The binder covers a mostly helical patch on a winged helix-turn-helix transcriptional regulator from Rhodobacterales, along with a short strand and the neighboring loops. The patch mixes leucine and alanine with polar side chains and accessible backbone. Every structure and binding outcome here is a computed prediction, with no affinity measurement behind it.

Target sequence: MPKHENDENIARALKSLCHPRRIIIMRLLSETKGSELAFRQLQLATGLKNNTLLHHLREMERGWLLTRQRKGPETYYKLSADSLLHSMDLIHEIMNARFHSSQAA

Starting nanobody, numbered sequentially rather than by an antibody scheme: EVQLVESGGGLVQTGGSLRLSCTASGSISSFDSMGWYRQVPGTQYELVAGILNDGSTHYEDSVKGRFTISRDNAKNTLYLQMNSLKPEDTGMYYCAGLAIEGSKMSWGQGTQVTVSS

This is the structural model for those sequences.
Amino acid sequence: MPKHENDENIARALKSLCHPRRIIIMRLLSETKGSELAFRQLQLATGLKNNTLLHHLREMERGWLLTRQRKGPETYYKLSADSLLHSMDLIHEIMNARFHSSQAA
Amino acid sequence: EVQLVESGGGLVQTGGSLRLSCTASGSISSFDSMGWYRQVPGTQYELVAGILNDGSTHYEDSVKGRFTISRDNAKNTLYLQMNSLKPEDTGMYYCAGLAIEGSKMSWGQGTQVTVSS
Repeated sequence: MPKHENDENIARALKSLCHPRRIIIMRLLSETKGSELAFRQLQLATGLKNNTLLHHLREMERGWLLTRQRKGPETYYKLSADSLLHSMDLIHEIMNARFHSSQAA
Repeated sequence: EVQLVESGGGLVQTGGSLRLSCTASGSISSFDSMGWYRQVPGTQYELVAGILNDGSTHYEDSVKGRFTISRDNAKNTLYLQMNSLKPEDTGMYYCAGLAIEGSKMSWGQGTQVTVSS
């Protein structure tokens, strides 16, 4: 039986990454030890205005790509890849139902 | 650890100019991003201008067209040229650098800019 819950979760994860700036944020986080950056570090790294950066971070949180934690006066954002990676696996399974690839590993 | 030291602040009249300098104890090319923050009295820190490794620059709307950020890797120095200064530009200006790999943000001690009317 197909699971409709998986389809919505896949779509939510993809929607949260559906912006070039969010791909940049994800890349920045993945490049750092601990996969975590403070808001000001993200601000300096992206050059985005406060409200624009907050908007993208909220959209990524909505898709479970980030968790946040306040540490003193600063808020930190940590990449949480489990849901996205699971969604990518599910997408790959959908595609394999039609197109088996000899490159599959 | 790379230390940052600002200079060039001071008192200037409305319409005047200042050039801030930020000299690093190590190579500034070790930073993925650098920028200038300011704390205007009664407000939180705001990013005034930033420069990325690829040379692209970003400015707060209120300073766009008046301020210019630049970097001289040979001199290990970050600059902020501030033209057409206004009283609302008054504040403590901080140089900052970010090394993404280590999640390390280096800050200078700050330099005071005061613009009299």

At the outset, the binder's CDR3 lies against target Leu28, Thr32, Lys33, Gln41, Leu44 and Ala45, while CDR1 touches target Leu44 and CDR2 touches target Gly47. Framework residues meet target Arg40 and Gln43, and binder Asp61 forms a salt bridge with target Lys49. Each trial makes replacements in the parent sequence, the best binder design so far, and is compared with it.

Trial 1 makes the replacement Lys104→Thr in CDR3, where the lysine only grazes target Gln41. Expected affinity is essentially unchanged, and the parent sequence stays. Threonine is just as peripheral, and binder Ser103 loses a hydrogen bond to target Thr32 at no evident cost.

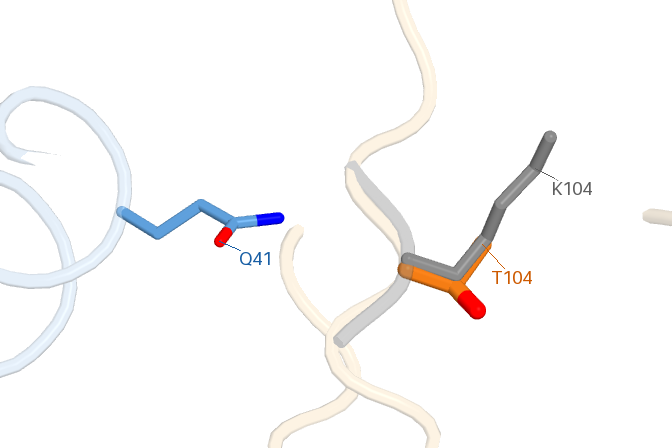
Lys104→Thr beside target Gln41, with the old side chain gray, the new one orange and target residues blue. Throughout, dashed lines are the polar contacts of just the one model drawn; some don't hold up in repeat predictions, and the text doesn't count them.

Trial 2 combines Gly35→Leu in CDR1 with Ile100→Phe in CDR3. The glycine brushes target Leu44; the isoleucine rests against target Leu28 and hydrogen bonds through its backbone to target Thr32. The variant is expected to be a weaker binder and is dropped. It has no reliable pose, and either larger side chain could be causing crowding.

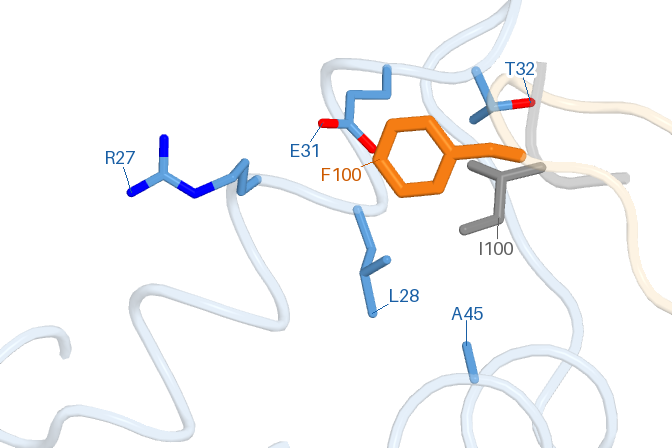
Ile100→Phe overlaid on the parent's pose, near target Leu28, Thr32 and Ala45.

Trial 3 pairs Ile100→Thr, at that same Leu28 contact, with Ser103→His in CDR3. The serine hydrogen bonds to target Thr32, Glu36 and Gln41. Predicted affinity holds level, so neither replacement is kept. Thr100 makes no stable contact, and binder Glu101 loses its backbone bonds to target Thr32 and Lys33. His103, however, keeps a backbone bond to target Gln41 and takes over the packing on Leu28, which may compensate.

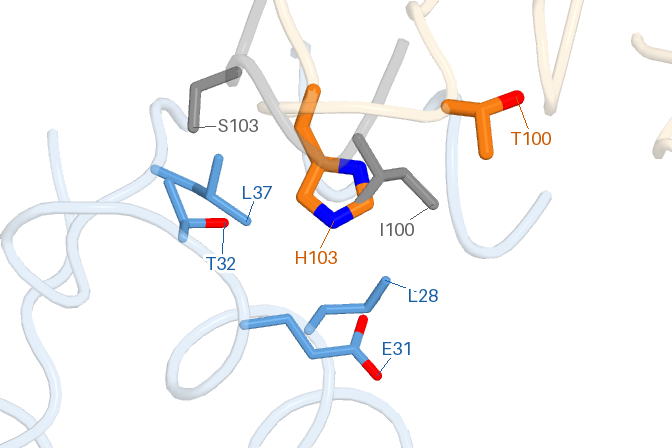
Ser103→His and Ile100→Thr near target Leu28, Thr32 and Leu37, with the old binder overlaid on the new pose.

Trial 4 tests His58→Phe in CDR2, where the histidine lies against target Gly47. This replacement is expected to enhance affinity, and it joins the parent sequence. Phenylalanine keeps that contact and also reaches target Leu44, although binder Ser103 loses a hydrogen bond to target Thr32. Glycine leaves its backbone open to a flat ring, and a nonpolar ring probably suits the adjacent leucine better than imidazole does.

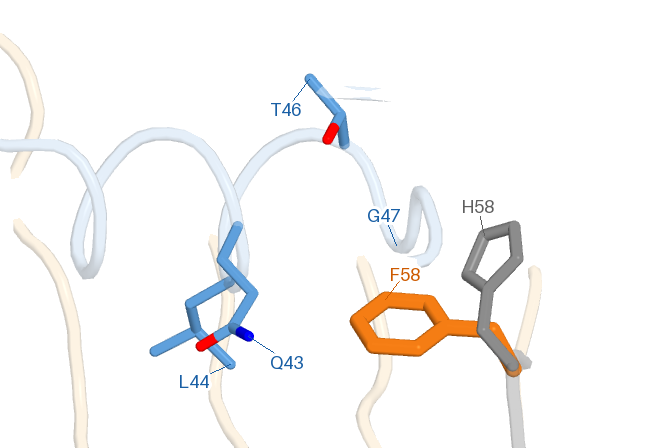
His58→Phe beside target Leu44 and Gly47.

Trial 5 brings together Met34→Phe in CDR1 and Ser103→Leu. The methionine scarcely meets target Leu44, while the serine hydrogen bonds to target Gln41 and the backbone of Glu36. The result is expected to be a much weaker binder and is set aside. No dependable pose emerges. Leucine may fit poorly among these polar groups, or phenylalanine may disturb the nanobody's core, where position 34 usually points.

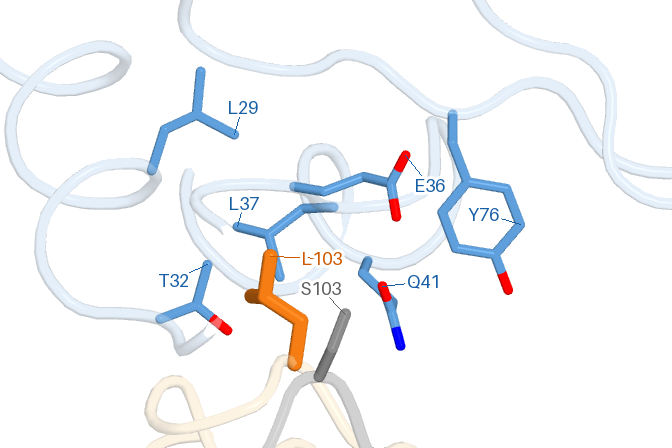
Ser103→Leu overlaid on the parent's pose, near target Thr32, Glu36, Leu37 and Gln41.

Trial 6 introduces Phe58→Tyr and, in CDR3, Leu98→Tyr. The phenylalanine covers target Leu44 and Gly47, and the leucine sits on target Gln41 and Ala45. Together the replacements are expected to reduce affinity sharply, and both are discarded. The variant cannot be placed with confidence. A bulky ring at 98 may not fit against the helix, though the added hydroxyl at 58 could also contribute.

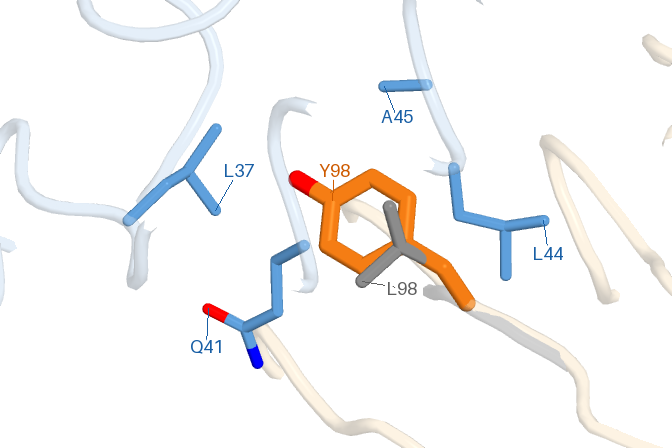
Leu98→Tyr overlaid on the parent's pose, near target Gln41, Leu44 and Ala45.

Trial 7 makes Phe58→Asn, at the same Leu44 and Gly47 contact, together with Gly102→Leu at a CDR3 position that skims target Thr32. A weaker binder is expected, and the parent sequence stands. Asn58 touches only target Gly47, and Leu102 remains peripheral. Binder Leu98 gains target Leu44, but binder Trp107 loses target Arg40. The missing nonpolar ring is a plausible cause, though it is not isolated here.

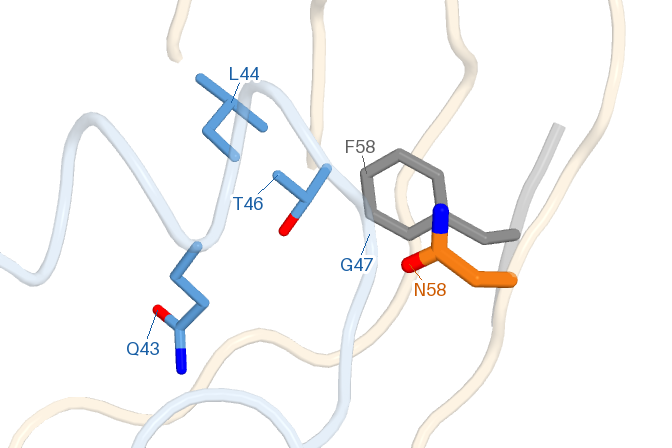
Phe58→Asn beside target Leu44 and Gly47.

Trial 8 combines Glu101→Lys and Ser103→Ala in CDR3. The glutamate's backbone bonds to target Thr32 and Lys33, and the serine bonds to target Glu36 and Gln41. This variant is expected to be a stronger binder and becomes the parent sequence. Lys101 retains the backbone pairing with target Lys33, while Ala103 bonds through its backbone to target Thr32 and Gln41. The serine hydroxyl thus appears dispensable. The charge reversal might suit nearby target Glu31 and Glu36, but no salt bridge appears, and neither replacement can take sole credit.

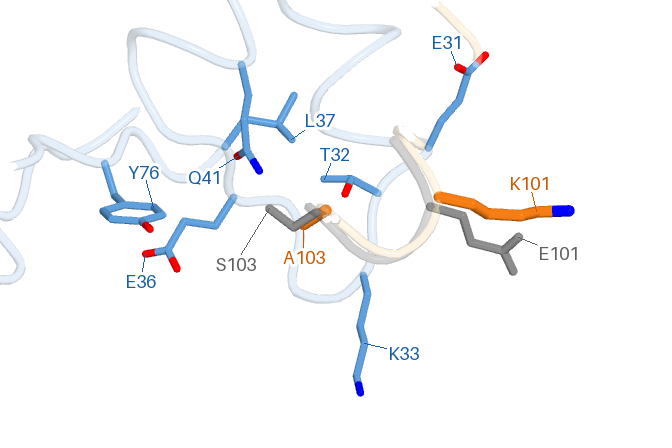
Ser103→Ala and Glu101→Lys near target Glu31, Thr32, Lys33, Glu36 and Gln41.

Trial 9 changes CDR2 with Leu52→Phe and Tyr59→Ser. The leucine lightly touches target Leu44 and Ala45, and the tyrosine grazes target Lys49. No clear change in affinity is expected, and the pair is not retained. Phe52 lies on target Ala45 and Thr46, Ser59 makes a backbone bond to target Lys49, and binder Leu98 reaches target Leu44. Binder Tyr37 loses its hydrogen bond to target Gln43, perhaps offsetting those gains.

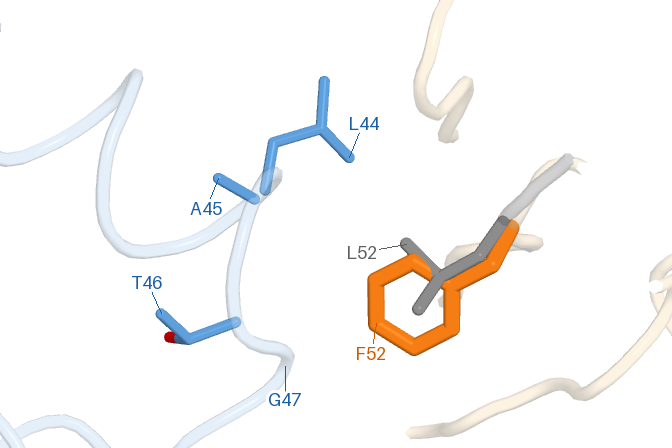
Leu52→Phe near target Leu44, Ala45 and Thr46.

Trial 10 pairs Ser33→Gly in CDR1 with Ile100→Arg. The serine packs against target Leu44 and hydrogen bonds to its backbone; the isoleucine now contacts both target Leu28 and Thr32. The pair is expected to reduce affinity and is left behind. Gly33 hardly reaches target Leu44, Arg100 finds no lasting partner, and binder Lys101 loses its pairing with target Lys33. New packing by binder Leu52 and Leu98 apparently cannot make up for loosening both loops.

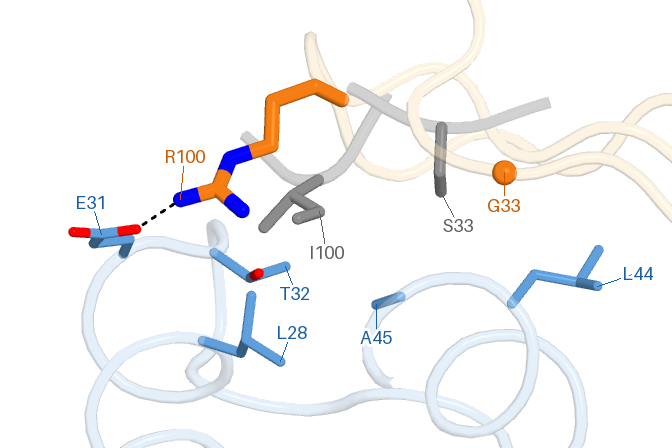
Ile100→Arg and Ser33→Gly near target Leu28, Thr32 and Leu44.

Trial 11 makes Ser33→Tyr alone, replacing the small side chain that bonds to the backbone of target Leu44. A far weaker binder is expected, so serine stays. There is no trustworthy pose to inspect, but the space against the helix is probably too tight for a ring.

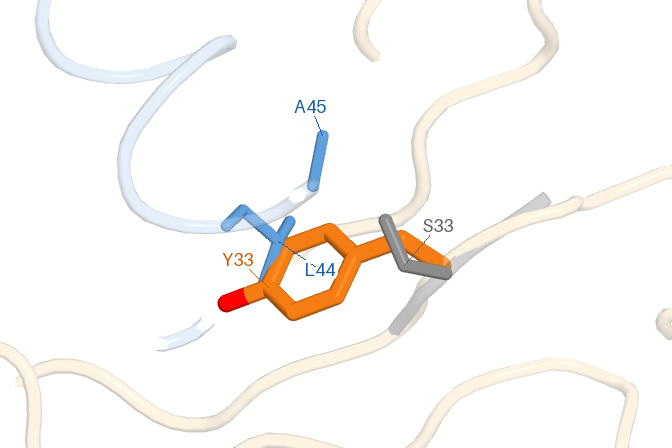
Ser33→Tyr overlaid on the parent's pose, beside target Leu44 and Ala45.

Trial 12 combines Ile100→Gly and Lys101→His, at the residues that contact target Leu28 and Thr32 and pair with the backbone of Lys33. These replacements are expected to reduce affinity greatly and are not kept. The binding pose is uncertain. Glycine removes a packing side chain and adds flexibility, which may unsettle CDR3, but the histidine's share is unknown.

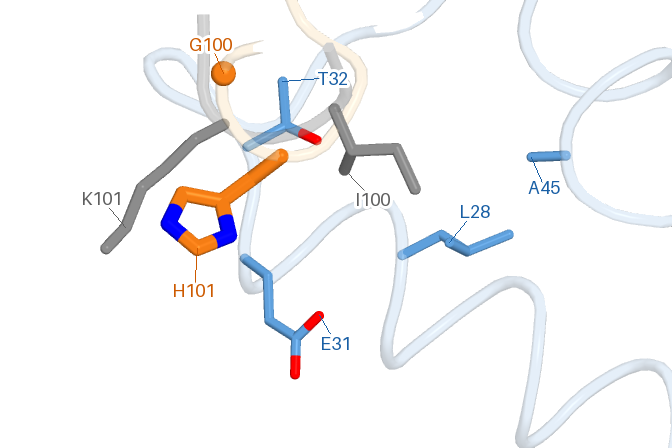
Lys101→His and Ile100→Gly near target Leu28, Glu31 and Thr32.

Trial 13 makes Gly102→Pro and Ala103→Ser. The glycine brushes target Thr32 and Lys33, and the alanine's backbone bonds to target Thr32 and Gln41. The variant is expected to be a much weaker binder, leaving the parent sequence in place. Pro102 has no persistent contact, Ser103 touches the target only lightly, and binder residues 100 and 101 lose their backbone bonds. Since serine forms hydrogen bonds at 103 in earlier designs, proline's restricted backbone is the likelier cause.

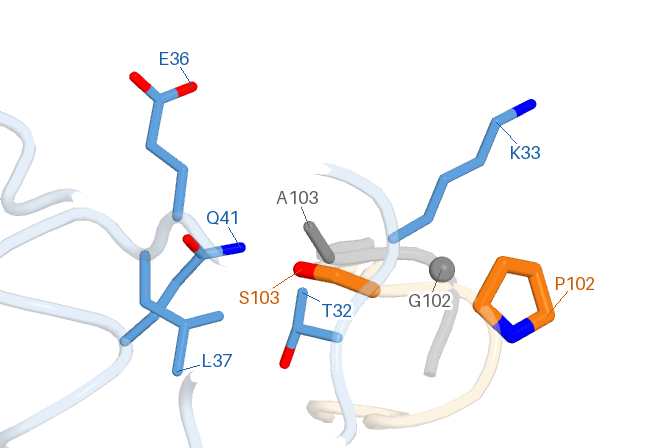
Ala103→Ser and Gly102→Pro near target Thr32, Lys33, Glu36 and Gln41.

Trial 14 tests Ser33→Glu, again at the serine lying against target Leu44. It is expected to reduce affinity severely and is dropped. No convincing pose is found. Glutamate is longer and charged, and it cannot donate serine's hydrogen bond, so it probably suits neither the leucine nor its backbone carbonyl.

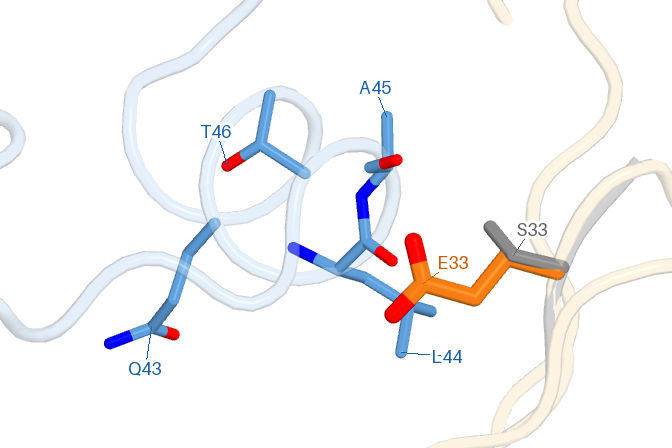
Ser33→Glu overlaid on the parent's pose, near target Gln43, Leu44 and Ala45.

Trial 15 pairs Ile100→Ser with Gly102→Arg. The isoleucine packs against target Leu28 and Thr32, while the glycine skims target Thr32 and Lys33. Expected affinity is about the same, and the parent sequence carries on. Ser100 loses the packing but keeps the backbone bond to target Thr32, Arg102 only grazes target Lys33, and binder Ser33 loses its hydrogen bond. The contacts do not explain why these losses cost so little.

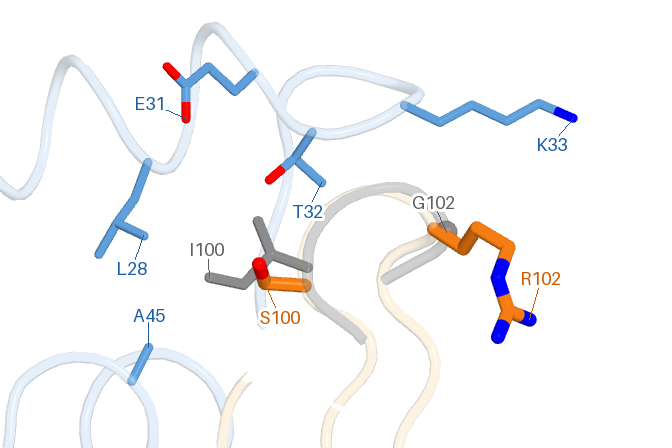
Ile100→Ser and Gly102→Arg near target Leu28, Thr32 and Lys33.

Trial 16 makes Leu98→Glu, where the leucine rests on target Gln41 and Ala45. The outcome is expected to be a far weaker binder, and leucine is retained. The variant lacks a credible pose. Burying a carboxylate against this uncharged part of the helix likely costs hydration without supplying a salt bridge.

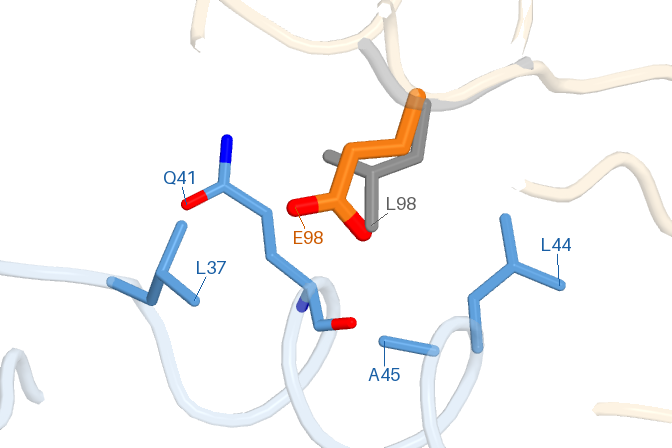
Leu98→Glu overlaid on the parent's pose, near target Gln41, Leu44 and Ala45.

Trial 17 combines Ser33→Thr and Leu98→Val. The serine touches target Leu44 and bonds to its backbone, and the leucine contacts target Gln41 and Ala45. The pair is expected to enhance affinity, and both enter the parent sequence. Thr33 packs on target Leu44 without the hydrogen bond, and Val98 spans target Gln41, Leu44 and Ala45. Binder Phe58 loses target Leu44, but framework Gln44 and Tyr45 gain hydrogen bonds to target Asn50. The two compact, branched side chains may let the binder settle differently on the helix; their separate effects are unknown.

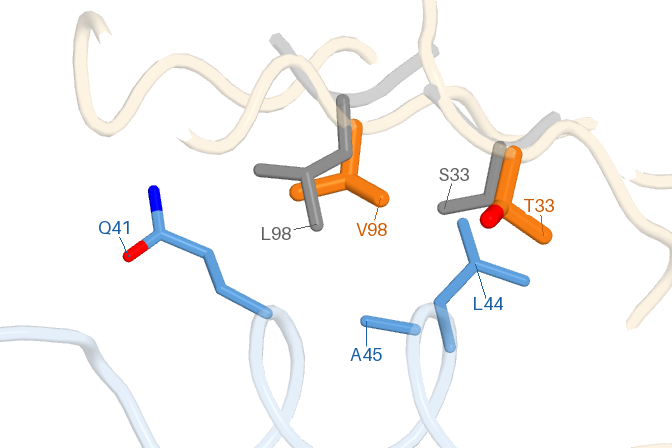
Leu98→Val and Ser33→Thr beside target Gln41, Leu44 and Ala45.

Trial 18 makes Ile100→Ser and Lys104→Asn. The isoleucine now packs against target Leu28, Leu37 and Ala45 and keeps its backbone bond to Thr32; the lysine grazes target Gln41. A much weaker binder is expected, and neither replacement survives. No pose is well supported. Serine is tolerated at 100 in trial 15, so isoleucine may matter more with its broader contacts here, or the accompanying replacement may make the difference.

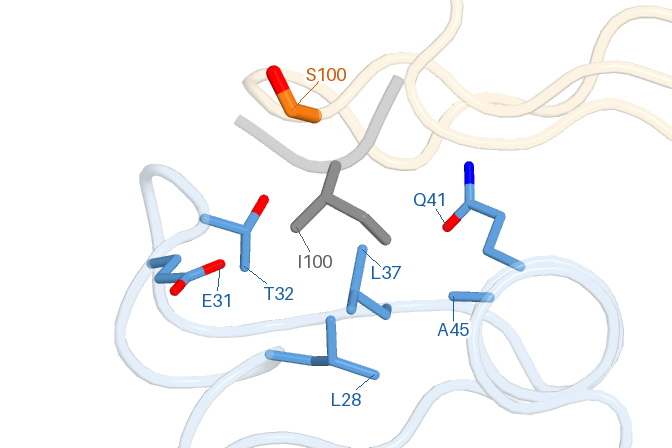
Ile100→Ser overlaid on the parent's pose, near target Leu28, Thr32, Leu37 and Ala45.

Trial 19 pairs Phe58→Thr with Ala96→Leu at the base of CDR3. The phenylalanine lies on target Gly47, and the alanine scarcely reaches target Leu44. The replacements are expected to reduce affinity steeply and are discarded. Without a reliable pose, losing the ring cannot be separated from possible crowding by the leucine.

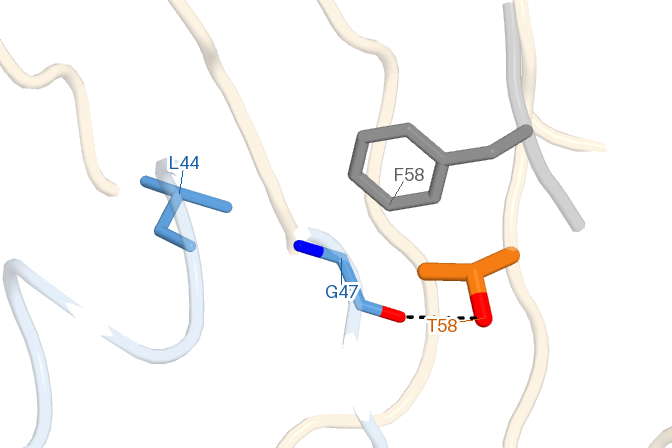
Phe58→Thr overlaid on the parent's pose, beside target Leu44 and Gly47.

The best design overall comes from trial 17 and carries Ser33→Thr, His58→Phe, Leu98→Val, Glu101→Lys and Ser103→Ala. It is expected to be a far stronger binder than the starting nanobody, though confidence in its modelled interface is only moderate.

Final sequence: EVQLVESGGGLVQTGGSLRLSCTASGSISSFDTMGWYRQVPGTQYELVAGILNDGSTFYEDSVKGRFTISRDNAKNTLYLQMNSLKPEDTGMYYCAGVAIKGAKMSWGQGTQVTVSS

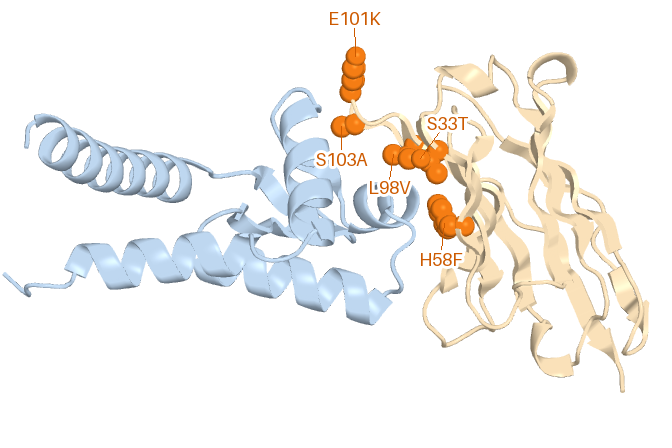
The final complex, with the target pale blue, the binder pale orange and side chains that differ from the start as orange spheres.

The predictions favor compact, uncharged side chains against the target helix bearing Gln41, Leu44 and Ala45. Binder Thr33 and Val98 fill that role, with Met105 and framework Leu47 alongside. A nonpolar ring at binder position 58 suits target Gly47, and His58→Phe is the only gain traced to a single replacement. Binder Ile100 covers target Leu28, Leu37 and Ala45, although smaller polar residues are tolerated there in some combinations.

The favored design also holds CDR3 by its backbone, with binder residues 100, 101 and 103 bonding to target Thr32, Lys33 and Gln41, respectively. Lys101 and Ala103 are favored as a pair, while position 102 accepts glycine or, in one combination, arginine. Around this center, binder Tyr37 meets target Arg40 and Gln43, Trp107 meets target Arg40, Gln44 and Tyr45 bond to target Asn50, and Asp61 pairs with target Lys49.

The clearest things to avoid, according to the predictions, are tyrosine or glutamate at binder position 33 and glutamate at 98. Paired replacements also argue, less directly, against proline at 102, glycine or large side chains at 100, small polar residues at 58, and extra bulk at 34, 35, 96 and 98.